# Mutating an antibody Fv against a bacterial GIY-YIG domain-containing protein

Target, a bacterial GIY-YIG domain-containing protein (possibly one domain of it): MHFAYMVRCSDNSLYSGYTKGNGPEKRIEMHNRGIGSKYTRARLPVKLVYFEKFQSKSEAMKREYAFKKLNKKQKEKLVKEFGME

Starting Fv, with heavy (H:) and light (L:) chains each numbered sequentially: VH: EVQLVESGGGVVQPGRSLRLSCAASGFRFRVYAMHWVRQAPGKGPEWVAVILGLNGKKHSADSVKGRFTISRDNSFNTLYLQMNSLGPEDTAVYYCARSSIRGTMSFSNNGMGFWGQGTLVTVSS VL: QSVLTQPPSVSGAPGQRVTISCTGSSSNIGAGYLVHWYQQLPGRAPKLLIFDDDKRHSGVPDRFSGSKSGTSASLAITGLQTEDEAYYYCQSWDDSLKGNVFGGGTKVTVL

Co-folded model of the target and the binder:
Amino acid sequence: MHFAYMVRCSDNSLYSGYTKGNGPEKRIEMHNRGIGSKYTRARLPVKLVYFEKFQSKSEAMKREYAFKKLNKKQKEKLVKEFGME
Amino acid sequence: EVQLVESGGGVVQPGRSLRLSCAASGFRFRVYAMHWVRQAPGKGPEWVAVILGLNGKKHSADSVKGRFTISRDNSFNTLYLQMNSLGPEDTAVYYCARSSIRGTMSFSNNGMGFWGQGTLVTVSS
Amino acid sequence: QSVLTQPPSVSGAPGQRVTISCTGSSSNIGAGYLVHWYQQLPGRAPKLLIFDDDKRHSGVPDRFSGSKSGTSASLAITGLQTEDEAYYYCQSWDDSLKGNVFGGGTKVTVL
């Protein structure tokens, strides 16, 4: 399965990404070990606050690209309505 | 606790219509895919339709396509099934079911994590 | 005829292990689609046991487990108990039918 996700960083910012697997959790573990991305490595720990599950890689990556175009208010609305935080 | 309560079943003549409702509570309805699944007497379950939470896209089984329409109202936490042109083959208990996880964006690979108690639809010959 | 084939029945004594097969094809399980398992007690709605091949649903005892290989899936019940007497269904997605498909069901009898 394929996931477009957002994590809450230690500075209260949101970071979006893509991952493949049985869930986004393994990717969150990689972020917290400092081997995820440059952005999150500077802002640990991170926690999963939003995700969308897709059958295809292309759909998940297209959605992740769209997340990167959203402003902070728009991302916070998605996170709030998703109810993981 | 998650609760799903179906209503609207009954006895109808062939060719008639019914509208089923499913009232949802105890979870964030908007972010879950929802399903209708039916079970004829003495038979196994048969999937009818799905509607996704986040994007509202929907898909139905070929056996009901063009006759049945799944829909949802996130303001009232309610799932619907509009059933037109009913025939004897549509006689079944109709269940409302919620996907096992939130955030699904595809019609495939959905487990159905919570089910209502069902509503009986009987199409008399 | 069910797209997913299950044995009509299996039986075991209390404490024993039983397994239920779910045989599909290249258009469903063999295409990599996930398998889910349901328990249905008489007069009740189905209840999810195992989802996404091998994940136990909330509140399901660890004596229930799922696995998948090739075009087939299996549900195992260890430490069989009298309350496990029920019908069990597998479910997946089929590309040819463009929809969810259920197996024909397996009755588990506790001797």
């Amino acid at each position: 399965m394929h996931f477009a996700y957002m994590v809450r960083c230690s500075d209260n910012s949101l970071y979006s990404g893509y991952t493949k697997g049985n869930g986004p959790e393994k990717r969150i573990e990689m972020h917290n070990r400092g081997i995820g991305s440059k952005y999150t490595r500077a802002r640990l720990p991170v926690k999963l606050v939003y995700f969308e599950k897709f059958q295809s890689k292309s759909e998940a990556m297209k959605r992740e690209y769209a997340f990167k175009k959203l402003n902070k208010k728009q991302k916070e609305k998605l996170v709030k309505e998703f109810g993981m935080e | 606790e998650v609760q799903l309560v179906e209503s609207g079943g009954g006895v109808v003549q062939p060719g008639r219509s019914l509208r089923l409702s499913c009232a949802a509570s105890g979870f964030r309805f908007r972010v879950y895919a929802m399903h209708w699944v039916r079970q004829a007497p003495g038979k196994g379950p048969e999937w009818v339709a799905v509607i996704l939470g986040l994007n509202g896209k929907k898909h139905s089984a070929d056996s009901v396509k063009g006759r049945f329409t799944i829909s949802r109202d996130n303001s009232f936490n309610t799932l619907y099934l509009q059933m037109n042109s009913l025939g004897p083959e549509d006689t079944a208990v109709y269940y409302c079911a919620r996907s096992s996880i939130r955030g699904t964006m595809s019609f495939s690979n959905n487990g159905m994590g919570f089910w209502g108690q069902g509503t009986l639809v009987t199409v008399s010959s | 005829q069910s797209v997913l084939t299950q044995p009509p029945s299996v039986s075991g004594a209390p404490g024993q292990r039983v397994t239920i097969s779910c045989t599909g094809s290249s258009s469903n399980i063999g295409a990599g689609y996930l398998v889910h398992w349901y328990q249905q007690l008489p007069g009740r709605a189905p209840k999810l046991l195992i989802f996404d091949d091998d994940k136990r649903h909330s509140g399901v005892p660890d004596r229930f487990s799922g696995s998948k290989s090739g075009t087939s899936a299996s549900l195992a019940i260890t430490g069989l108990q009298t309350e496990d007497e029920a019908y069990y269904y597998c479910q997946s997605w089929d590309d040819s039918l463009k929809g969810n498909v259920f197996g024909g069901g397996t009755k588990v009898t506790v001797l």

All structures here are computed rather than measured, so every effect on binding is a prediction.

Variant 1. H:R28Y scores far below the starting design. In CDR-H1, H:R28 donates a hydrogen bond to the backbone of target E81 and lies along E81, F82 and G83, where a target helix runs out into a loop. With tyrosine, the complex can no longer be modeled reliably, so there are no new contacts to read. The end of a helix exposes backbone carbonyls that suit a flexible, positive side chain, and a rigid neutral ring is plausibly a poor substitute. The starting design remains the working design, the one against which the next variant is compared.

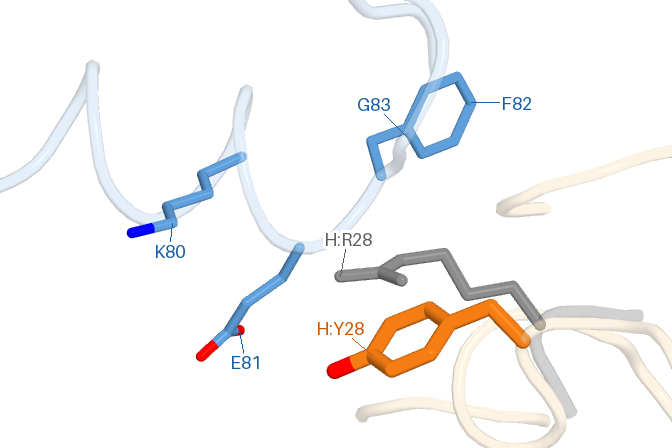
H:R28Y laid onto the earlier design's pose near target K80, E81, F82 and G83, with the old side chain gray, the new one orange and target residues blue. Each close-up shows one of several predicted models, with close polar atoms joined by dashes; the text goes by what most predictions agree on, which may be fewer bonds.

Variant 2. H:M105D is strongly disfavored by the calculation. H:M105, in CDR-H3, does two jobs: its backbone hydrogen-bonds to the backbone of target K53, and its side chain rests against E52 and F54 on the same target strand. The aspartate variant has no dependable docking arrangement. A likely reason is that aspartate is too short to cover this surface and brings a negative charge next to that of E52. Methionine stays.

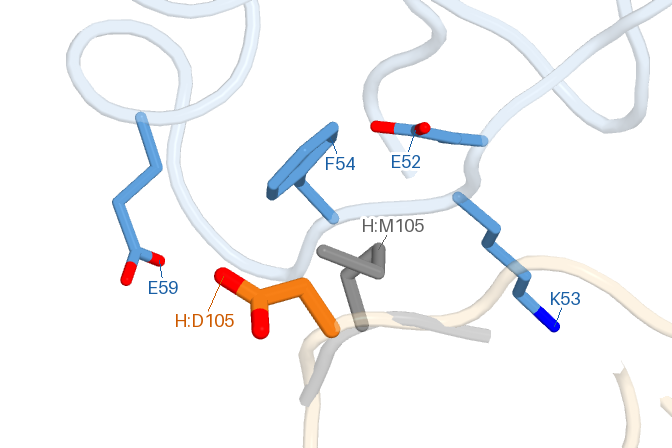
H:M105D laid onto the earlier design's pose, with target E52, K53, F54 and E59.

Variant 3. H:T104V scores above the working design. This CDR-H3 position only grazes target K53, whether it holds threonine or valine. The differences appear elsewhere: H:L54 reaches target F82, and L:Y33 gains a hydrogen bond to target Q55 while H:N109 loses one. Valine keeps the branched shape of threonine but replaces its hydroxyl with a methyl group, which may help the loop settle a little differently. The residue's own contacts do not explain the gain. H:T104V is carried forward.

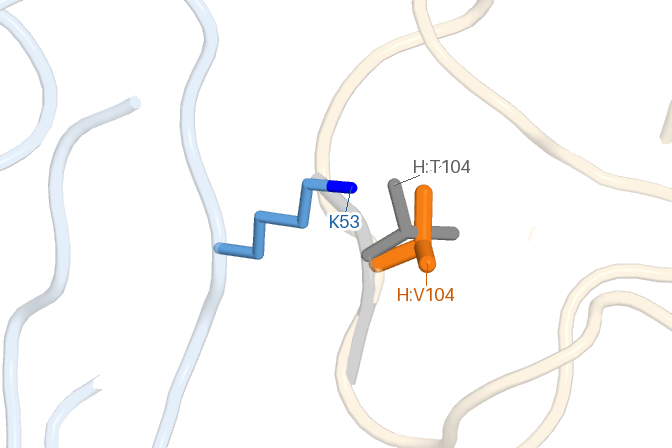
H:T104V beside target K53.

Variant 4. The pair H:M105V/L:Y33R falls far below the working design. H:V105 still touches target E52 and F54, but the backbone hydrogen bond to K53 is gone. In CDR-L1, L:R33 keeps a hydrogen bond to target Q55 while giving up the close fit that tyrosine had against that residue. Either loss could matter, and because the mutations arrive together, neither can be blamed alone. Notice that a backbone bond can disappear when only side chains change, since side chains help set where a loop sits. Both mutations are dropped.

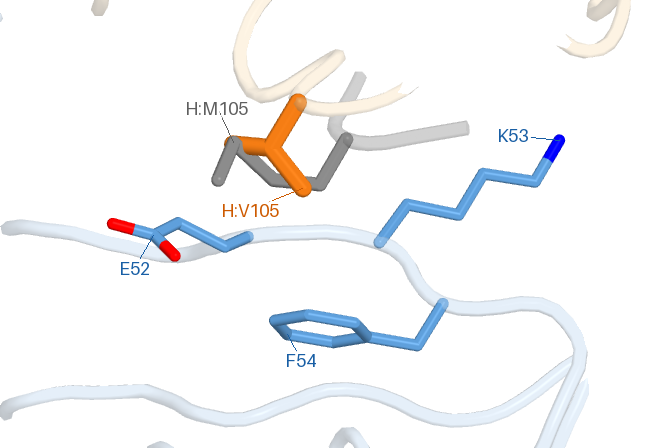
H:M105V with target E52, K53 and F54.

Variant 5. The calculation heavily disfavors H:R28Q. In the current model, H:R28 lies against target F82 and G83. Glutamine loses those contacts and instead makes a hydrogen bond to the backbone of E81. That new bond evidently does not compensate for what arginine supplies. Taken with the tyrosine result, this suggests that the position needs reach, positive charge or both, and that the ability to donate a hydrogen bond is not enough. Arginine is retained.

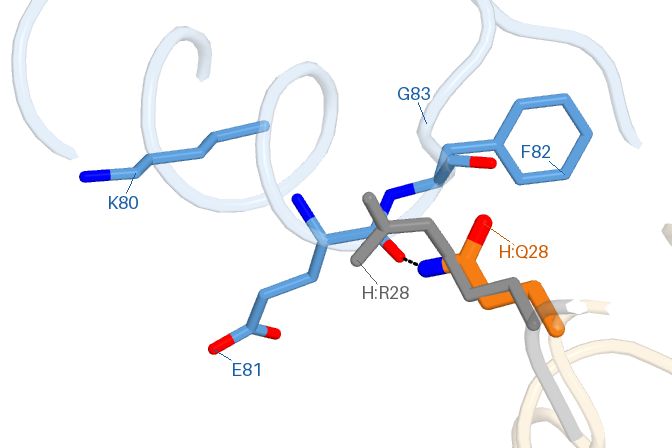
H:R28Q with target K80, E81, F82 and G83.

Variant 6. H:S106D is favored by the calculation. Serine at this CDR-H3 position makes only glancing contact with target K53 and Q55, whereas aspartate forms a hydrogen bond to the backbone of Q55, just past the end of the target strand. A carboxylate is a good acceptor for a backbone NH, so the gain probably comes from giving a nearly idle position a specific partner. Compare the aspartate tried one residue earlier, at H:105: the same side chain can fare very differently depending on what it faces. H:S106D joins H:T104V in the working design.

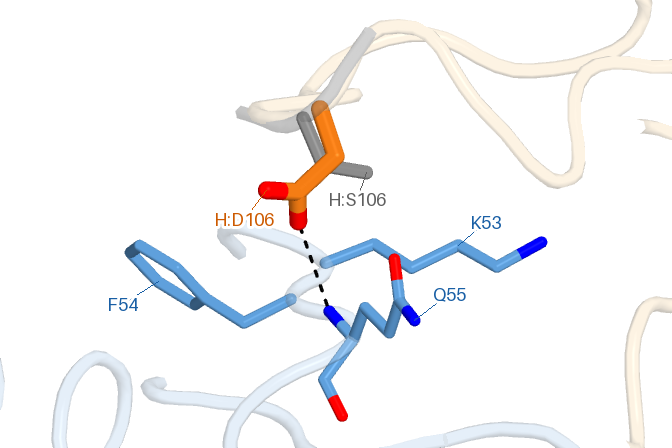
H:S106D with target K53, F54 and Q55.

Variant 7. With H:D106N, the design scores below the working design. Asparagine still rests against target Q55 but no longer hydrogen-bonds to its backbone. The two side chains are almost the same size, which makes this a fairly clean comparison of their chemistry. Replacing one carboxylate oxygen with an NH2 group removes the charge and leaves a weaker acceptor. The result supports the inference that the charged hydrogen bond is what makes this position useful, and aspartate is kept.

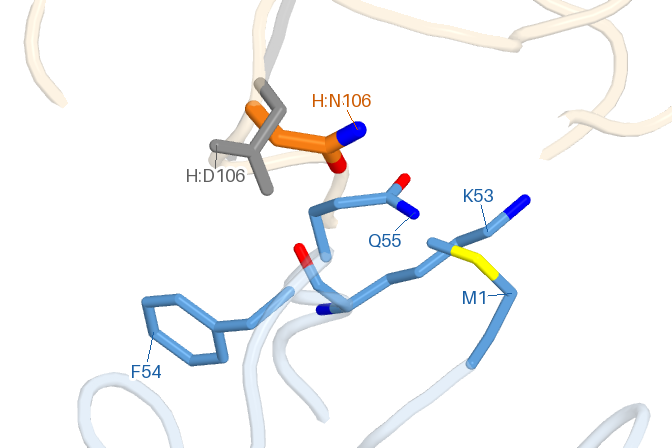
H:D106N with target M1, K53, F54 and Q55.

Variant 8. H:R28K scores about level with the working design. Arginine now contacts only target G83, and lysine does the same. Lysine shares arginine's positive charge and long flexible stem but lacks its guanidinium group, so that particular group appears dispensable. The short contact description also understates the position's importance, given how poorly tyrosine and glutamine fare. Longer-range attraction to the helix end and the acidic E81 could account for the difference. With no gain from lysine, H:R28 stays.

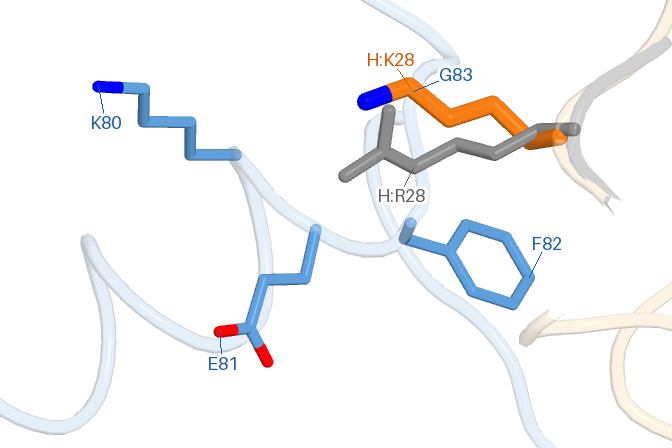
H:R28K with target K80, E81, F82 and G83.

Variant 9. H:M105Q is neither favored nor disfavored by the calculation. Glutamine preserves the backbone hydrogen bond to target K53 and still lies against E52 and F54. It gives up methionine's additional close contact with K53 and adds a hydrogen bond to E52, while neighboring H:D106 moves snugly against Q55. The position therefore need not be strictly hydrophobic. What methionine and glutamine share, and aspartate and valine do not, is a long uncharged side chain with no branch near the backbone. The working design keeps methionine.

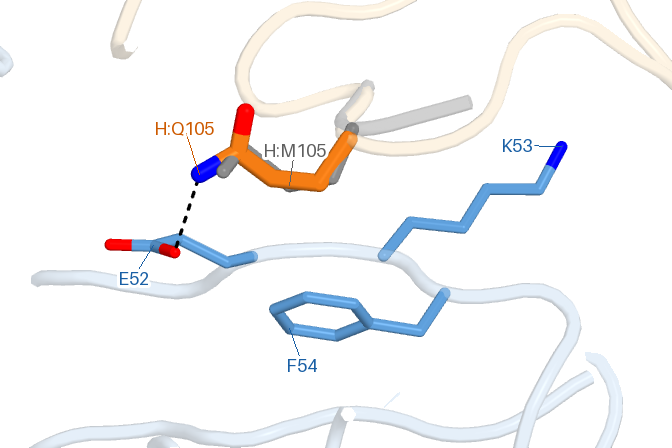
H:M105Q with target E52, K53 and F54.

Variant 10. L:D52Q scores far below the working design. In CDR-L2, L:D52 forms a salt bridge with target K53, the same residue whose backbone is held by CDR-H3. Neutral glutamine cannot make that bridge and lies against target M1 instead. Other contacts shift too: H:R102 loses its hydrogen bond to the backbone of G83 and H:N109 leaves M1, although H:D106 gains close contact with Q55. The salt bridge thus seems to help position the whole Fv as well as providing local attraction. L:D52 is retained.

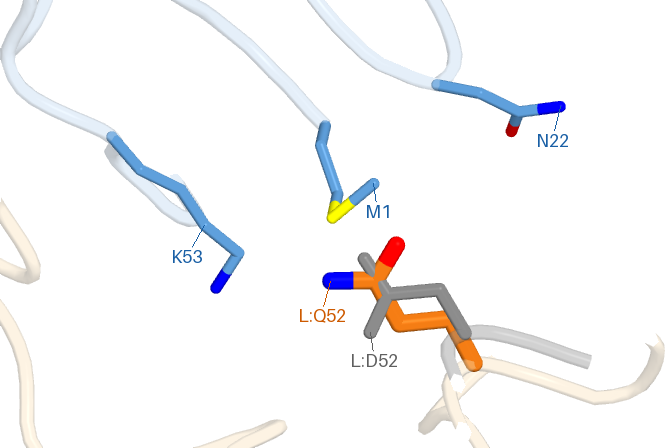
L:D52Q with target M1, N22 and K53.

Variant 11. H:L54R/H:G103D is sharply disfavored by the calculation. Before the change, H:L54 in CDR-H2 rests against target E52, and H:G103 in CDR-H3 makes a backbone-to-backbone hydrogen bond with K53. Afterward, the model gives no trustworthy placement of the Fv. On paper, arginine near E52 and aspartate near K53 look like complementary charges, but charges help only if they fit. A side chain at H:103 may crowd the close backbone approach that glycine allows, or arginine may be too large for the leucine site. This pair cannot distinguish the two explanations, and neither mutation is kept.

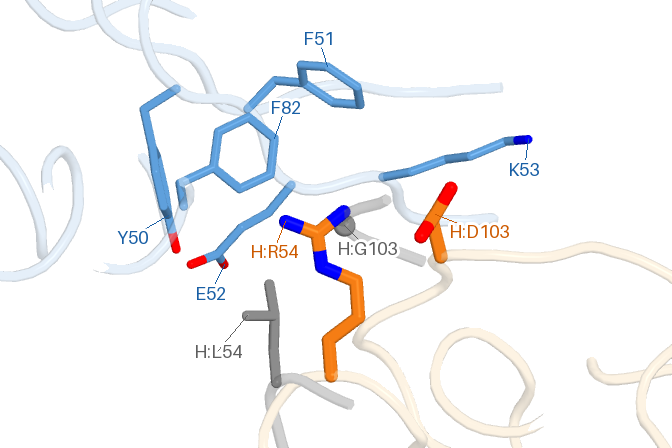
H:L54R and H:G103D with target Y50, F51, E52, K53 and F82.

Variant 12. H:R102F lands far below the working design. This CDR-H3 arginine lies against target F51, F82 and M84 and hydrogen-bonds to the backbones of F82 and G83. With phenylalanine, the predicted binding mode becomes too uncertain to interpret. The hydrophobic neighbors might seem to invite an aromatic ring, but arginine can both lay its length against them and offer hydrogen bond donors to exposed carbonyls. Phenylalanine has no side-chain donors, which probably contributes to the large drop. H:R102 stays.

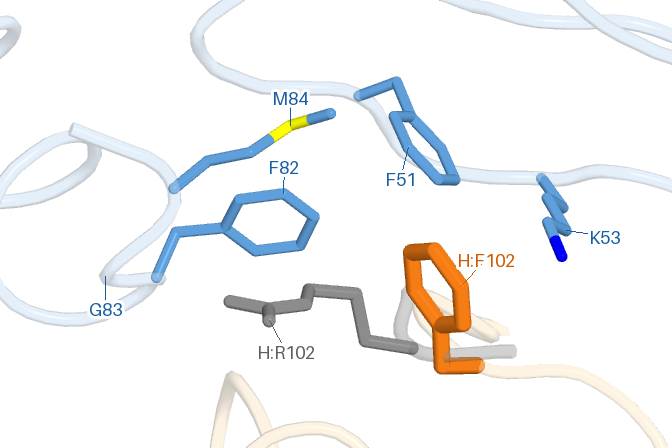
H:R102F with target F51, K53, F82, G83 and M84.

Variant 13. H:R30S/H:L54I scores above the working design. In CDR-H1, H:R30 has no consistent target contact, and the serine replacing it just brushes E81. H:I54 keeps leucine's contact with target E52 and also rests against F82, which leucine reached in an earlier model but not in the current one. Isoleucine's different branching may fit better between the target's strand and helix, and removing an unengaged arginine may also help. No variant separates these effects, so the credit belongs to the pair. Both mutations are carried forward.

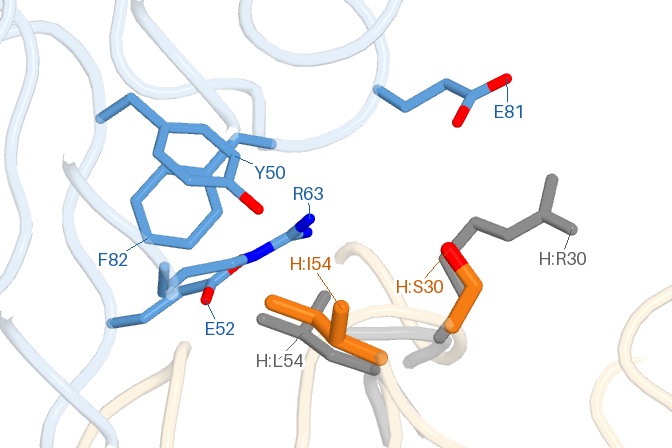
H:R30S and H:L54I with target Y50, E52, R63, E81 and F82.

Variant 14. The calculation strongly disfavors H:I54V/H:S108Y. In the working design, H:I54 spans target E52 and F82, and H:S108 in CDR-H3 hydrogen-bonds to Q55. The double mutant yields no reliable model of the complex. Valine is one carbon smaller than isoleucine and may leave a gap, while tyrosine is much larger than serine and may not fit beside Q55. Both are reasonable guesses, but either mutation could be responsible for most of the loss. The working design is unchanged.

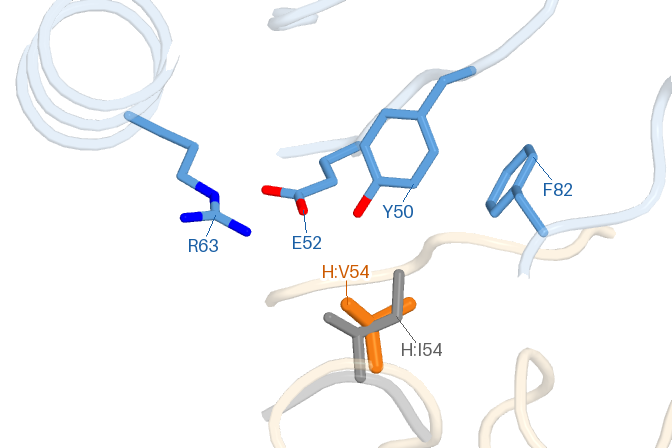
H:I54V with target Y50, E52, R63 and F82.

Variant 15. H:R28K, now on the updated working design, scores about the same as its parent. Here arginine hydrogen-bonds to the backbone of target K80 as well as touching G83, and lysine keeps only the G83 contact. Losing that bond has no evident cost. Across the models, arginine's backbone partner has been E81, K80 or neither, which suggests that a long positive side chain in this area matters more than any single hydrogen bond. Arginine remains in place.

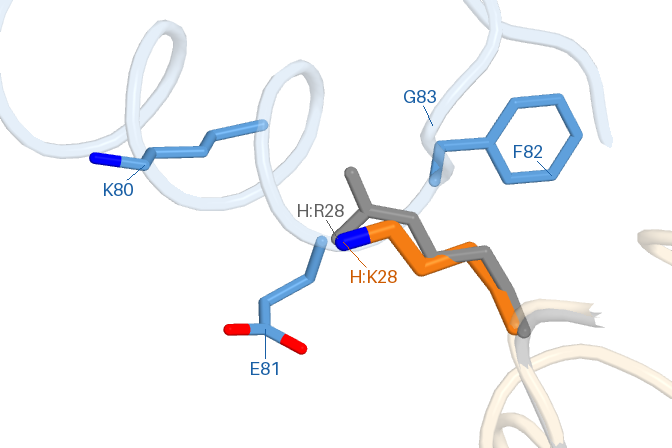
H:R28K near target K80, E81, F82 and G83.

Variant 16. H:R28T scores far below the working design. Arginine's contacts with target K80 and G83 give way to a complex that cannot be placed with any certainty. Threonine is short, branched and neutral, so it offers neither reach nor charge. The substitutions at this position agree: lysine is tolerated, while three very different neutral residues are all heavily disfavored. Positive charge is the simplest common explanation, although length may contribute. The mutation is dropped.

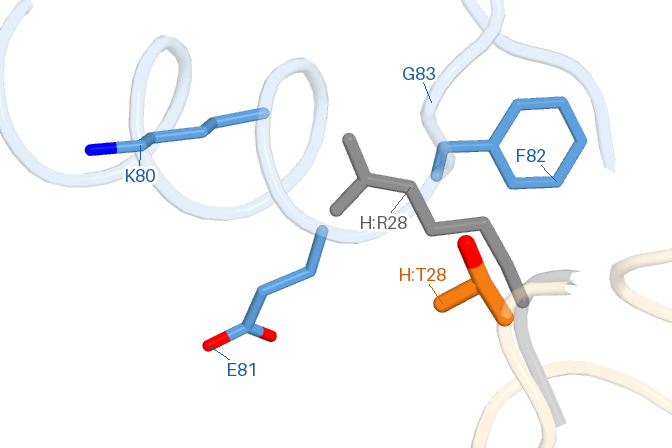
H:R28T laid onto the earlier design's pose, with target K80, E81, F82 and G83.

Variant 17. H:M105Q, made on the updated working design, leaves the calculation essentially indifferent. Glutamine again holds the backbone hydrogen bond to target K53 and lies against E52 and F54, without methionine's extra contact with K53. This time it makes no hydrogen bond to E52. Nearby, H:D106 gains close contact with Q55 and H:S108 loses its hydrogen bond to that residue. Since the outcome is level with or without the E52 bond, the backbone pairing and coverage of the strand look like the features that count. Methionine is kept.

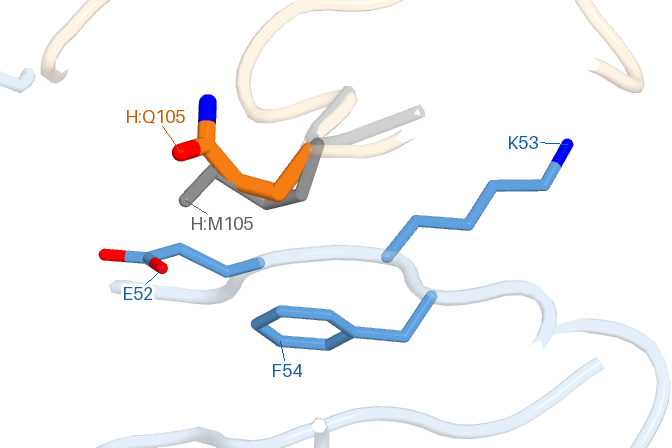
H:M105Q near target E52, K53 and F54.

The best design overall is the one reached in variant 13, which carries H:R30S/H:L54I/H:T104V/H:S106D. It scores far above the starting design, and its interface is predicted with confidence.

Final design: VH: EVQLVESGGGVVQPGRSLRLSCAASGFRFSVYAMHWVRQAPGKGPEWVAVILGINGKKHSADSVKGRFTISRDNSFNTLYLQMNSLGPEDTAVYYCARSSIRGVMDFSNNGMGFWGQGTLVTVSS VL: QSVLTQPPSVSGAPGQRVTISCTGSSSNIGAGYLVHWYQQLPGRAPKLLIFDDDKRHSGVPDRFSGSKSGTSASLAITGLQTEDEAYYYCQSWDDSLKGNVFGGGTKVTVL

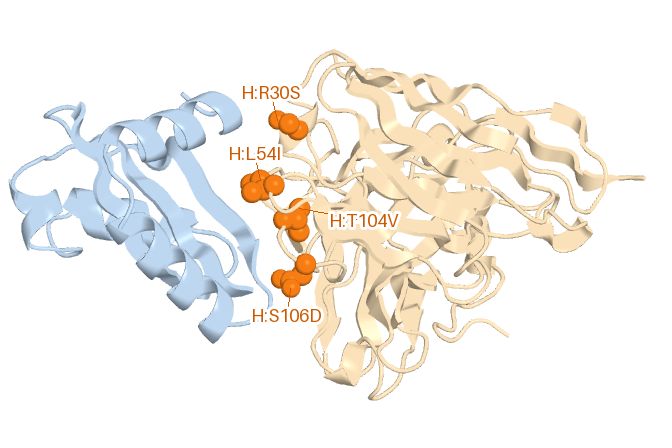
The whole final complex, with the target pale blue, the binder pale orange and the side chains that differ from the start as orange spheres.

The predictions favor a binder that holds two parts of this target together. The first is the stretch from E52 to Q55, where the backbones of H:G103 and H:M105 pair with K53 and the carboxylate of L:D52 meets its side chain. H:105 is best served by a long uncharged residue, methionine or glutamine, lying over E52 and F54. Aspartate at H:106 is preferred for bonding to the backbone of Q55, with H:S108 and L:Y33 alongside, and valine is favored over threonine at H:104. At the margin, L:L34 and H:N109 touch target M1 and L:K55 bonds to the backbone of N22, though none of these three was mutated.

The second part is the helix end and loop from target K80 to G83. Here the predictions favor long positive side chains: arginine or lysine at H:28, and arginine at H:102 to bond to the backbones of F82 and G83. H:V31 rests against F82, and H:I54, favored together with H:S30, links F82 to E52.

The calculation argues against neutral residues at H:28, phenylalanine at H:102, aspartate at H:105, and replacing the carboxylate at L:52 or H:106 with an amide. It also disfavors H:M105V/L:Y33R, H:L54R/H:G103D and H:I54V/H:S108Y, but those mutations are judged only as pairs.